# Nanobody design against an acyltransferase from Spiribacter

The target is acyl-[acyl-carrier-protein]--UDP-N-acetylglucosamine O-acyltransferase from Spiribacter.

Target sequence: MSTQIHPTAIVDASARLGTGVSIGPFAVIGPAVDIGDGCDIGAHAVLEGPLSLGAGNQVGPHVVLGRAPQDLSYNGEPTRLEIGANNTFREFFTAHRASTKEDGVTRIGSRNLLMAYCHVGHDCQLGNDIVIANATQLGGHIHVADQVFIAGLVGMHQFIRIGRLAMLGGGAMVPQDVAPFCTVAGDRASLRGMNSRGMQRAGLDSAARRAVRRAHDQFFRAGLPAQDALAAIEADTALQTPEVADFVSFIRGSQRGIVR

Starting nanobody, numbered sequentially: QVQLQESGGGLVQAGGSLRLSCAASRSDLLIVEMNWYRQPPGMQRELVATIARFGIINYADSVKGRFTISRDRARNTVYLQMNSLKPEDTGVYYCNADAIDFWSYDEYSYWGQGTQVTVSS

In silico complex, binder last:
């Protein structure tokens, strides 16, 4: 399959393009940009290196990838944006390359749907199979695990972590970590329950879902201090599943506290 | 709202094959799972196959190895390839979709009108 570049696009000579790439009108591809096979780059997109974009990505019109962080300490360092495969970036989406404050790489995994007017801040680490709906804004250094659903107009404070299979309701303002499997909503965000249907669709069987529910209830509803709740969960041999281990480990690692 | 349109049903001899299609209308909802159900004559509707957005697939025990569910994401269409058909596969086959509102966390379930599959001996 041949790569097709619209005559009005500006593609730096050092950019590396795979096979079957399509580059639309007035797109700008800067130096140190690698684009994998079968990517579709929309009209007026701006891709600024250092940037790697894996195979099969659909980049909408007016998408901007790889621009400098908004962190005022950034001074032109050649930090990176790395993007996996088969993502969809809708029009006016933006993602920034990293600062030097961590490992120098902003990461977006694979099979994500990142909708119009969203922003992924510098140093963010996004996993796979994520949906982020219109106009949601991520501050810097945010970690989003796999299979998270984030509805529209959500604001996320820098340095928070969002656990696997979490669900964030539209319009939420999220100042703290969201534990795996939880549904949160509101401003300020508060716990609304578990993402039970999402867990089922993700292939957790009834035993796994029951164990997570019991751990969730022990941590959030039993009225114990956090450390006592975690210890009780860890002591219950019936709850020792990989999913409960993920839940406990996530909470124990929290630096900003957990949305409740 | 999501509207679902099934096609591909019909009369087939035992051992034969059919391919069902279900096209979903585009909407402001994210479809997170597509399912096939069937209702045999005089019986309750039963799940046949599921395909989740992230690709996890499940089959009823009675159809494993004979039926294959697949999806065309670009066309919002799911397929059910039915091979080695048996008379007990006879029934009305329904397409079902679960969807989430992009602006909330509310989930909705939608059903098609159904398509008849008749397997003769």
């Amino acid at each position: 399959m041949s790569t097709q570049i619209h005559p009005t696009a500006i593609v730096d000579a050092s950019a590396r393009l795979g096979t079957g790439v399509s580059i639309g009108p007035f797109a700008v591809i800067g130096p140190a940009v690698d684009i994998g096979d079968g990517c579709d780059i929309g009209a007026h997109a701006v891709l600024e290196g250092p940037l790697s974009l894996g195979a099969g990505n659909q980049v909408g019109p007016h998408v901007v990838l790889g621009r400098a962080p908004q962190d005022l300490s950034y001074n032109g360092e050649p930090t990176r944006l790395e993007i996996g495969a088969n993502n969809t970036f809708r029009e006016f989406f933006t993602a920034h390359r990293a600062s030097t404050k961590e490992d120098g790489v902003t990461r977006i995994g694979s099979r994500n749907l990142l909708m119009a007017y969203c922003h992924v801040g510098h140093d963010c680490q996004l996993g796979n199979d994520i949906v982020i709906a219109n106009a949601t804004q991520l501050g810097g250094h945010i970690h989003v695990a796999d299979q998270v659903f984030i509805a529209g107009l959500v604001g996320m404070h820098q340095f928070i972590r969002i656990g696997r299979l979490a669900m964030l309701g539209g319009g939420a303002m999220v100042p703290q970590d969201v534990a795996p499997f939880c549904t949160v909503a509101g401003d300020r965000a508060s716990l609304r329950g578990m993402n039970s249907r999402g867990m089922q669709r993700a292939g957790l069987d009834s035993a796994a879902r029951r164990a997570v529910r019991r751990a969730h209830d022990q941590f959030f509803r039993a009225g114990l201090p956090a450390q006592d709740a975690l210890a009780a969960i860890e002591a219950d041999t019936a709850l020792q599943t990989p999913e409960v281990a993920d839940f406990v480990s996530f909470i124990r690692g929290s630096q900003r506290g957990i949305v409740r | 709202q999501v509207q679902l349109q099934e096609s591909g049903g019909g009369l087939v001899q035992a051992g034969g094959s059919l391919r069902l299609s279900c096209a979903a209308s585009r909407s402001d909802l994210l479809i997170v799972e597509m399912n096939w159900y069937r209702q045999p004559p005089g019986m309750q509707r039963e799940l046949v196959a599921t395909i989740a957005r992230f690709g996890i697939i499940n089959y009823a025990d009675s159809v494993k190895g004979r039926f294959t569910i697949s999806r065309d994401r670009a066309r919002n269409t799911v397929y059910l390839q039915m091979n080695s058909l048996k008379p007990e596969d006879t029934g009305v086959y329904y397409c079902n979709a679960d969807a989430i509102d992009f602006w909330s966390y509310d989930e909705y379930s939608y059903w098609g009108q159904g398509t008849q599959v008749t397997v003769s001996s």

None of these binders has been made or assayed, so all structures and binding effects are computational predictions.

## Trial 1: I100R

In the binder's CDR3, I100 rests against target F149. Arginine here is predicted to improve binding, and I100R is carried forward.

R100 keeps F149 and also reaches target M167, while binder E33 and D98 gain salt bridges to target R201. The longer side chain and these new pairings probably outweigh placing a positive charge near R201.

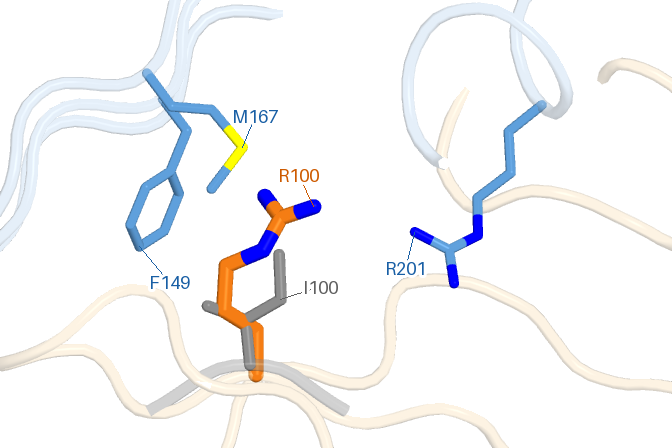
I100R beside target F149, M167 and R201, with the old side chain gray, the new one orange and target residues blue. The close-ups each come from a single predicted structure, whose polar contacts are dashed; the text goes by what most predictions agree on, which may be fewer bonds.

## Trial 2: R100Y/F102M

Binder R100 touches target F149 and M167, and F102 lies across target M115, V131, A133 and F149. The double mutant is a poorer predicted binder than the best design so far.

Y100 keeps both contacts and hydrogen bonds to target R201, but M102 loses V131 and F149. The binder also gives up E33's salt bridge and W103's backbone hydrogen bond to target G170. Thinner hydrophobic coverage may be responsible, though neither mutation is isolated.

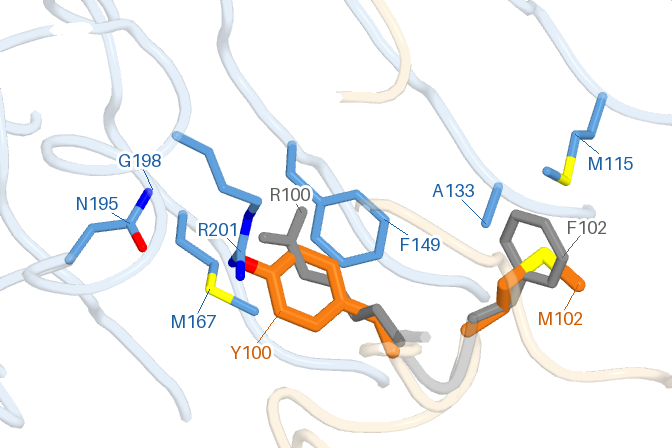
R100Y/F102M with target M115, A133, F149, M167 and R201.

## Trial 3: R53K/S104T

R53 in the binder's CDR2 grazes target L113 and V131, while S104 in CDR3 has no stable partner. The calculation disfavors this pair.

K53 settles against V131, and T104 still makes no lasting contact. These small differences do not explain the result.

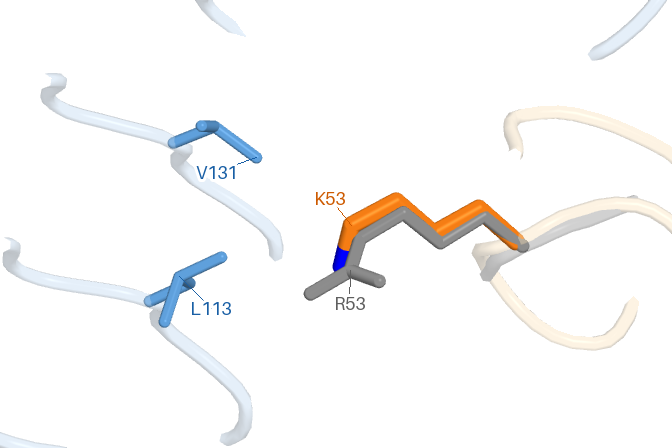
R53K near target L113 and V131.

## Trial 4: S104M/E107K

Binder S104 has no regular target contact, and E107 forms a salt bridge with target R201. The variant scores far below the best design so far.

No reliable pose emerges, so new contacts cannot be assigned. Repulsion between K107 and the target's arginines is a plausible cause, but M104 could also contribute.

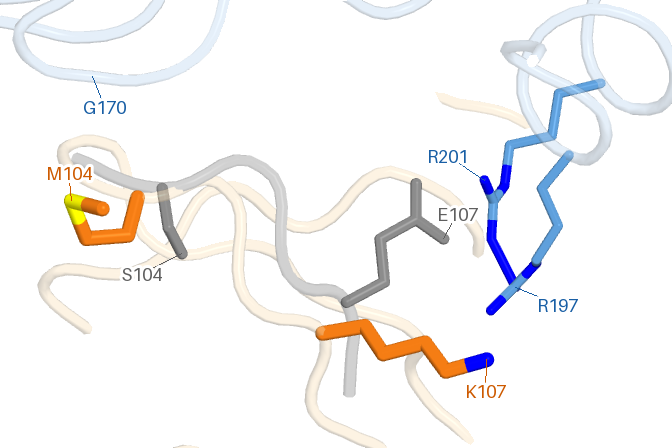
S104M/E107K with target G170, R197 and R201.

## Trial 5: I56V/D98E

I56 in the binder's CDR2 touches target A202, and D98 in CDR3 pairs with target R201. The result is a better predicted binder, and both mutations are kept.

V56 now meets target R201, A202 and G203, whereas E98 only brushes R201. Binder F102 adds target L113. The smaller valine may let CDR2 sit closer to the end of the target helix, although this trial cannot separate the two changes.

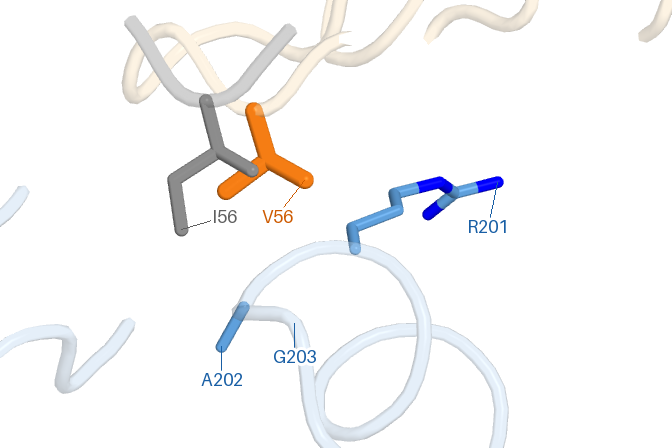
I56V beside target R201, A202 and G203.

## Trial 6: F54W/Y105L

Binder F54 lies against target D129 and Q147, and Y105 against target M167, G169 and T183. The calculation favors this variant, which becomes the best design so far.

Both positions keep their partners and add more: W54 reaches target L165, R201 and A202, and L105 picks up F149. The larger indole seems to span the gap between the target's loops and helix, while leucine may fit the hydrophobic patch more snugly. Either or both could account for the gain.

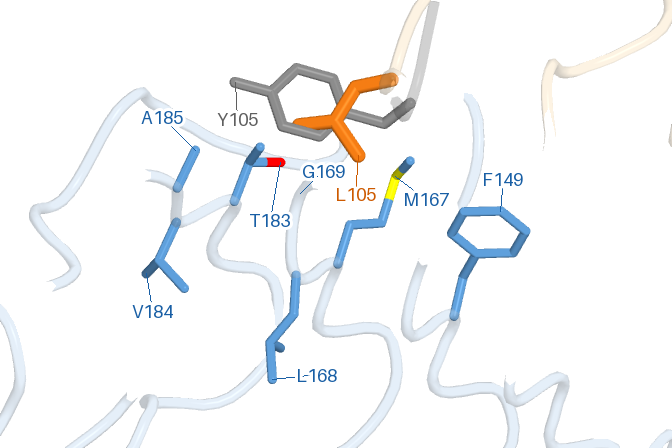
Y105L among target F149, M167, G169 and T183.

## Trial 7: W54H/E107W

Binder W54 spans target D129, Q147, L165, R201 and A202, while E107 forms salt bridges with target R197 and R201. Replacing both is predicted to impair binding severely.

H54 retains only D129. W107 lies against target R197, G198 and R201 and hydrogen bonds to N195, but cannot supply a negative charge. Binder L30, V32 and A52 also lose contacts. The new packing apparently cannot offset losing both the broad ring at 54 and the salt bridges.

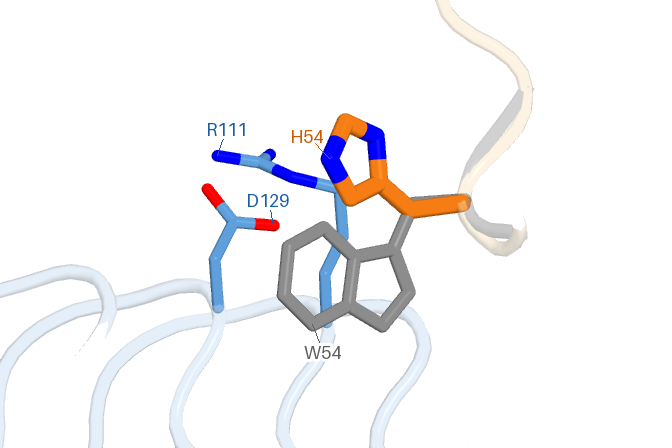
W54H near target R111 and D129, with the old binder laid onto the new pose.

## Trial 8: E98D

In the best design so far, binder E98 pairs with target R197. Restoring aspartate leaves predicted binding about the same, and E98 stays.

D98 bridges both R197 and R201, while binder V56 loses R201. Either acid seems adequate, which hints that I56V mattered more in trial 5.

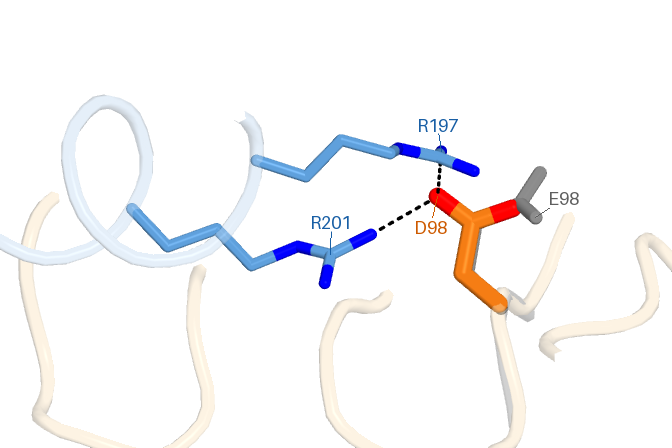
E98D with target R197 and R201.

## Trial 9: L105A/E107D

Binder L105 contacts target F149, M167, G169 and T183, and E107 pairs with target R197 and R201. This variant scores below the best design so far.

A105 keeps only F149, and D107 only R201. Both shorter side chains probably lack the necessary reach, though their separate costs are unknown.

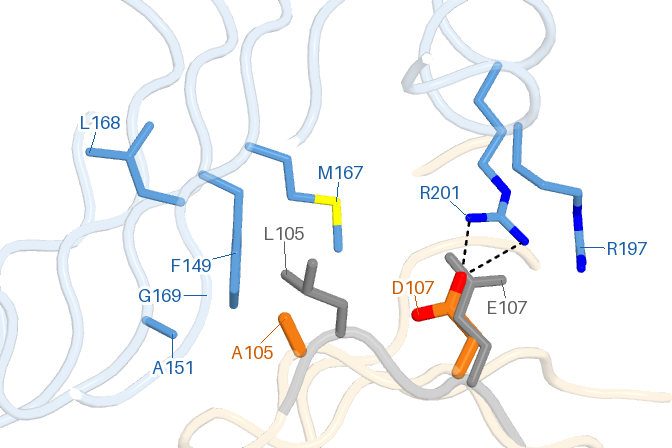
L105A/E107D with target F149, M167, G169, R197 and R201.

## Trial 10: L30V

L30 in the binder's CDR1 sits against target V131 and F149. Valine makes a poorer predicted binder.

V30 holds F149 but loses V131, which binder R53 now touches, and binder V56 slips off target R201. Leucine's extra length likely helps it cover both hydrophobic residues.

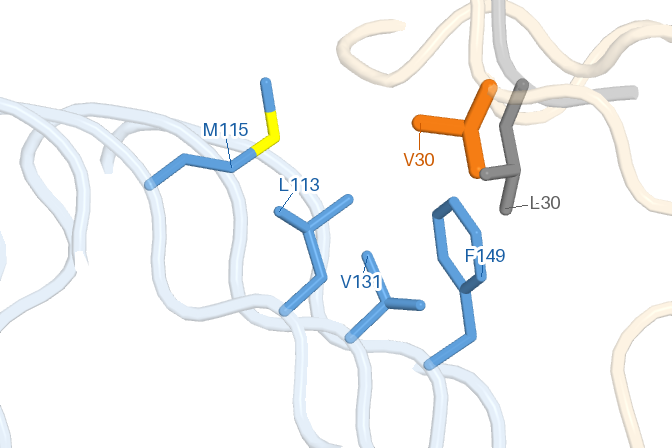
L30V near target L113, M115, V131 and F149.

## Trial 11: R53Y/L105I

Binder R53 makes only glancing contact with target L113 and V131, while L105 touches target F149, M167, G169 and T183. These mutations together are disfavored by the calculation.

Y53 rests on V131, but I105 loses F149 and G169. Isoleucine branches closer to the backbone and may fit less well despite having leucine's size. An effect of Y53 cannot be excluded.

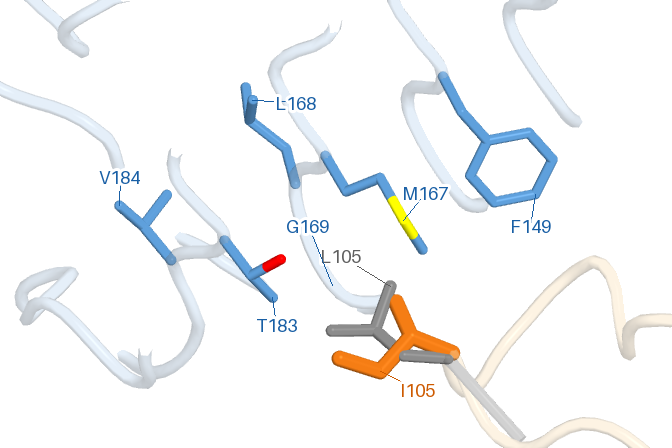
L105I among target F149, M167, G169 and T183.

## Trial 12: V32F/L105R

V32 in the binder's CDR1 touches target R201, and L105 covers the patch around target M167. The pair is predicted to impair binding by a wide margin.

F32 keeps R201 and adds target F149. R105 retains only T183 of its former partners and lies against the positively charged target R192. Lost hydrophobic packing and repulsion are likely causes, though the bulkier F32 may share the blame.

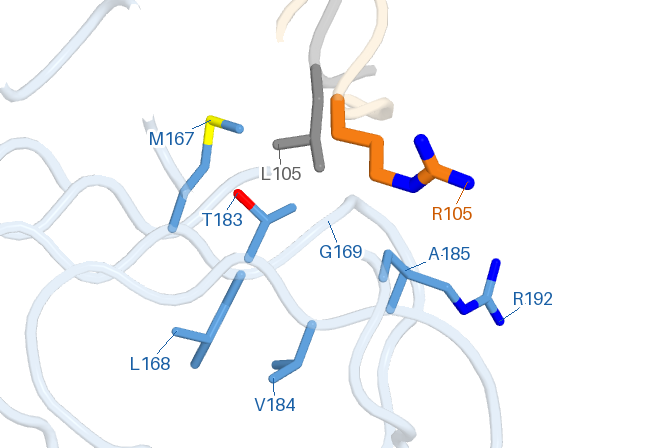
L105R with target M167, G169, T183 and R192.

## Trial 13: R53N/V56P

Binder R53 skims target L113 and V131, and V56 sits against target R201, A202 and G203. The design scores below the best so far.

N53 has no persistent contact, P56 only grazes valine's three partners, and binder W54 loses target L165 and R201. One or both mutations may reshape CDR2, with the rigid proline a reasonable suspect.

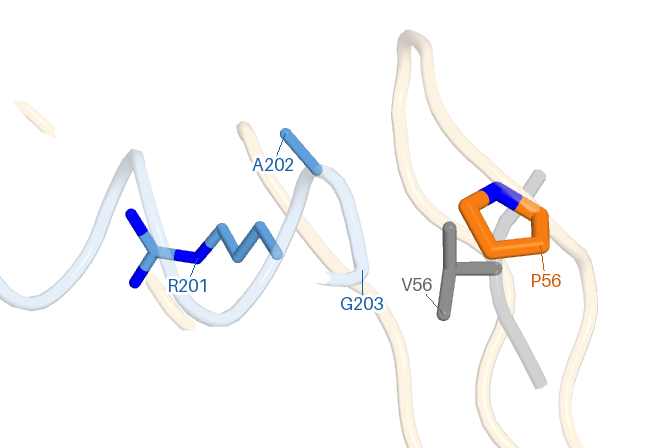
V56P beside target R201, A202 and G203.

## Trial 14: L105P

Binder L105 again starts in contact with target F149, M167, G169 and T183. Proline here is predicted to impair binding.

P105 keeps the last three but loses F149, and binder V56 loses target R201. The compact ring probably cannot span the patch, and it may also constrain the CDR3 backbone.

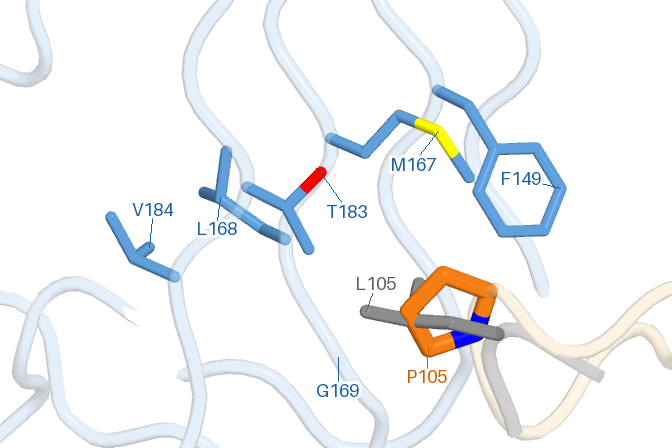
L105P among target F149, M167, G169 and T183.

## Final design

The best design overall comes from trial 6 and carries F54W/I56V/D98E/I100R/Y105L. It is a far better predicted binder than the starting nanobody, and its interface is modelled with confidence.

Final sequence: QVQLQESGGGLVQAGGSLRLSCAASRSDLLIVEMNWYRQPPGMQRELVATIARWGVINYADSVKGRFTISRDRARNTVYLQMNSLKPEDTGVYYCNAEARDFWSLDEYSYWGQGTQVTVSS

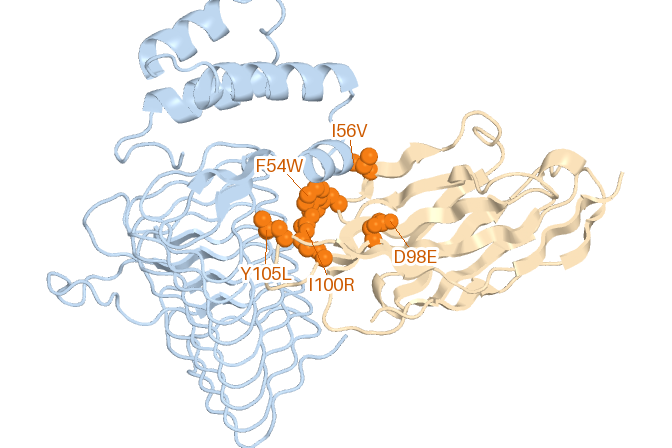
The final complex, with the target pale blue, the binder pale orange and side chains that differ from the start as orange spheres.

## What this target wants from a binder

The predictions favor broad coverage of the hydrophobic surface around target F149. Binder L30 reaches both V131 and F149, the aromatic F102 spreads across L113, M115, V131, A133 and F149, and the long R100 spans F149 and M167. At binder position 105, leucine is the only residue tried that touches F149, M167, G169 and T183 together. Binder F102 and W103 also make backbone hydrogen bonds to target G152 and G170, and these look worth preserving.

At the target helix carrying R197 and R201, the predictions favor acidic partners: binder E33, either acid at 98, and glutamate at 107, which can reach both arginines. The favored CDR2 combines a large aromatic W54, extending from target D129 to A202, with a compact V56 against target R201, A202 and G203.

The calculations argue against shortening L30 or putting proline at 105. With less certainty, because these mutations came in pairs, they also discourage shrinking W54, F102 or L105, removing the acid at 107, placing a positive charge at 105 near target R192, and introducing proline at 56.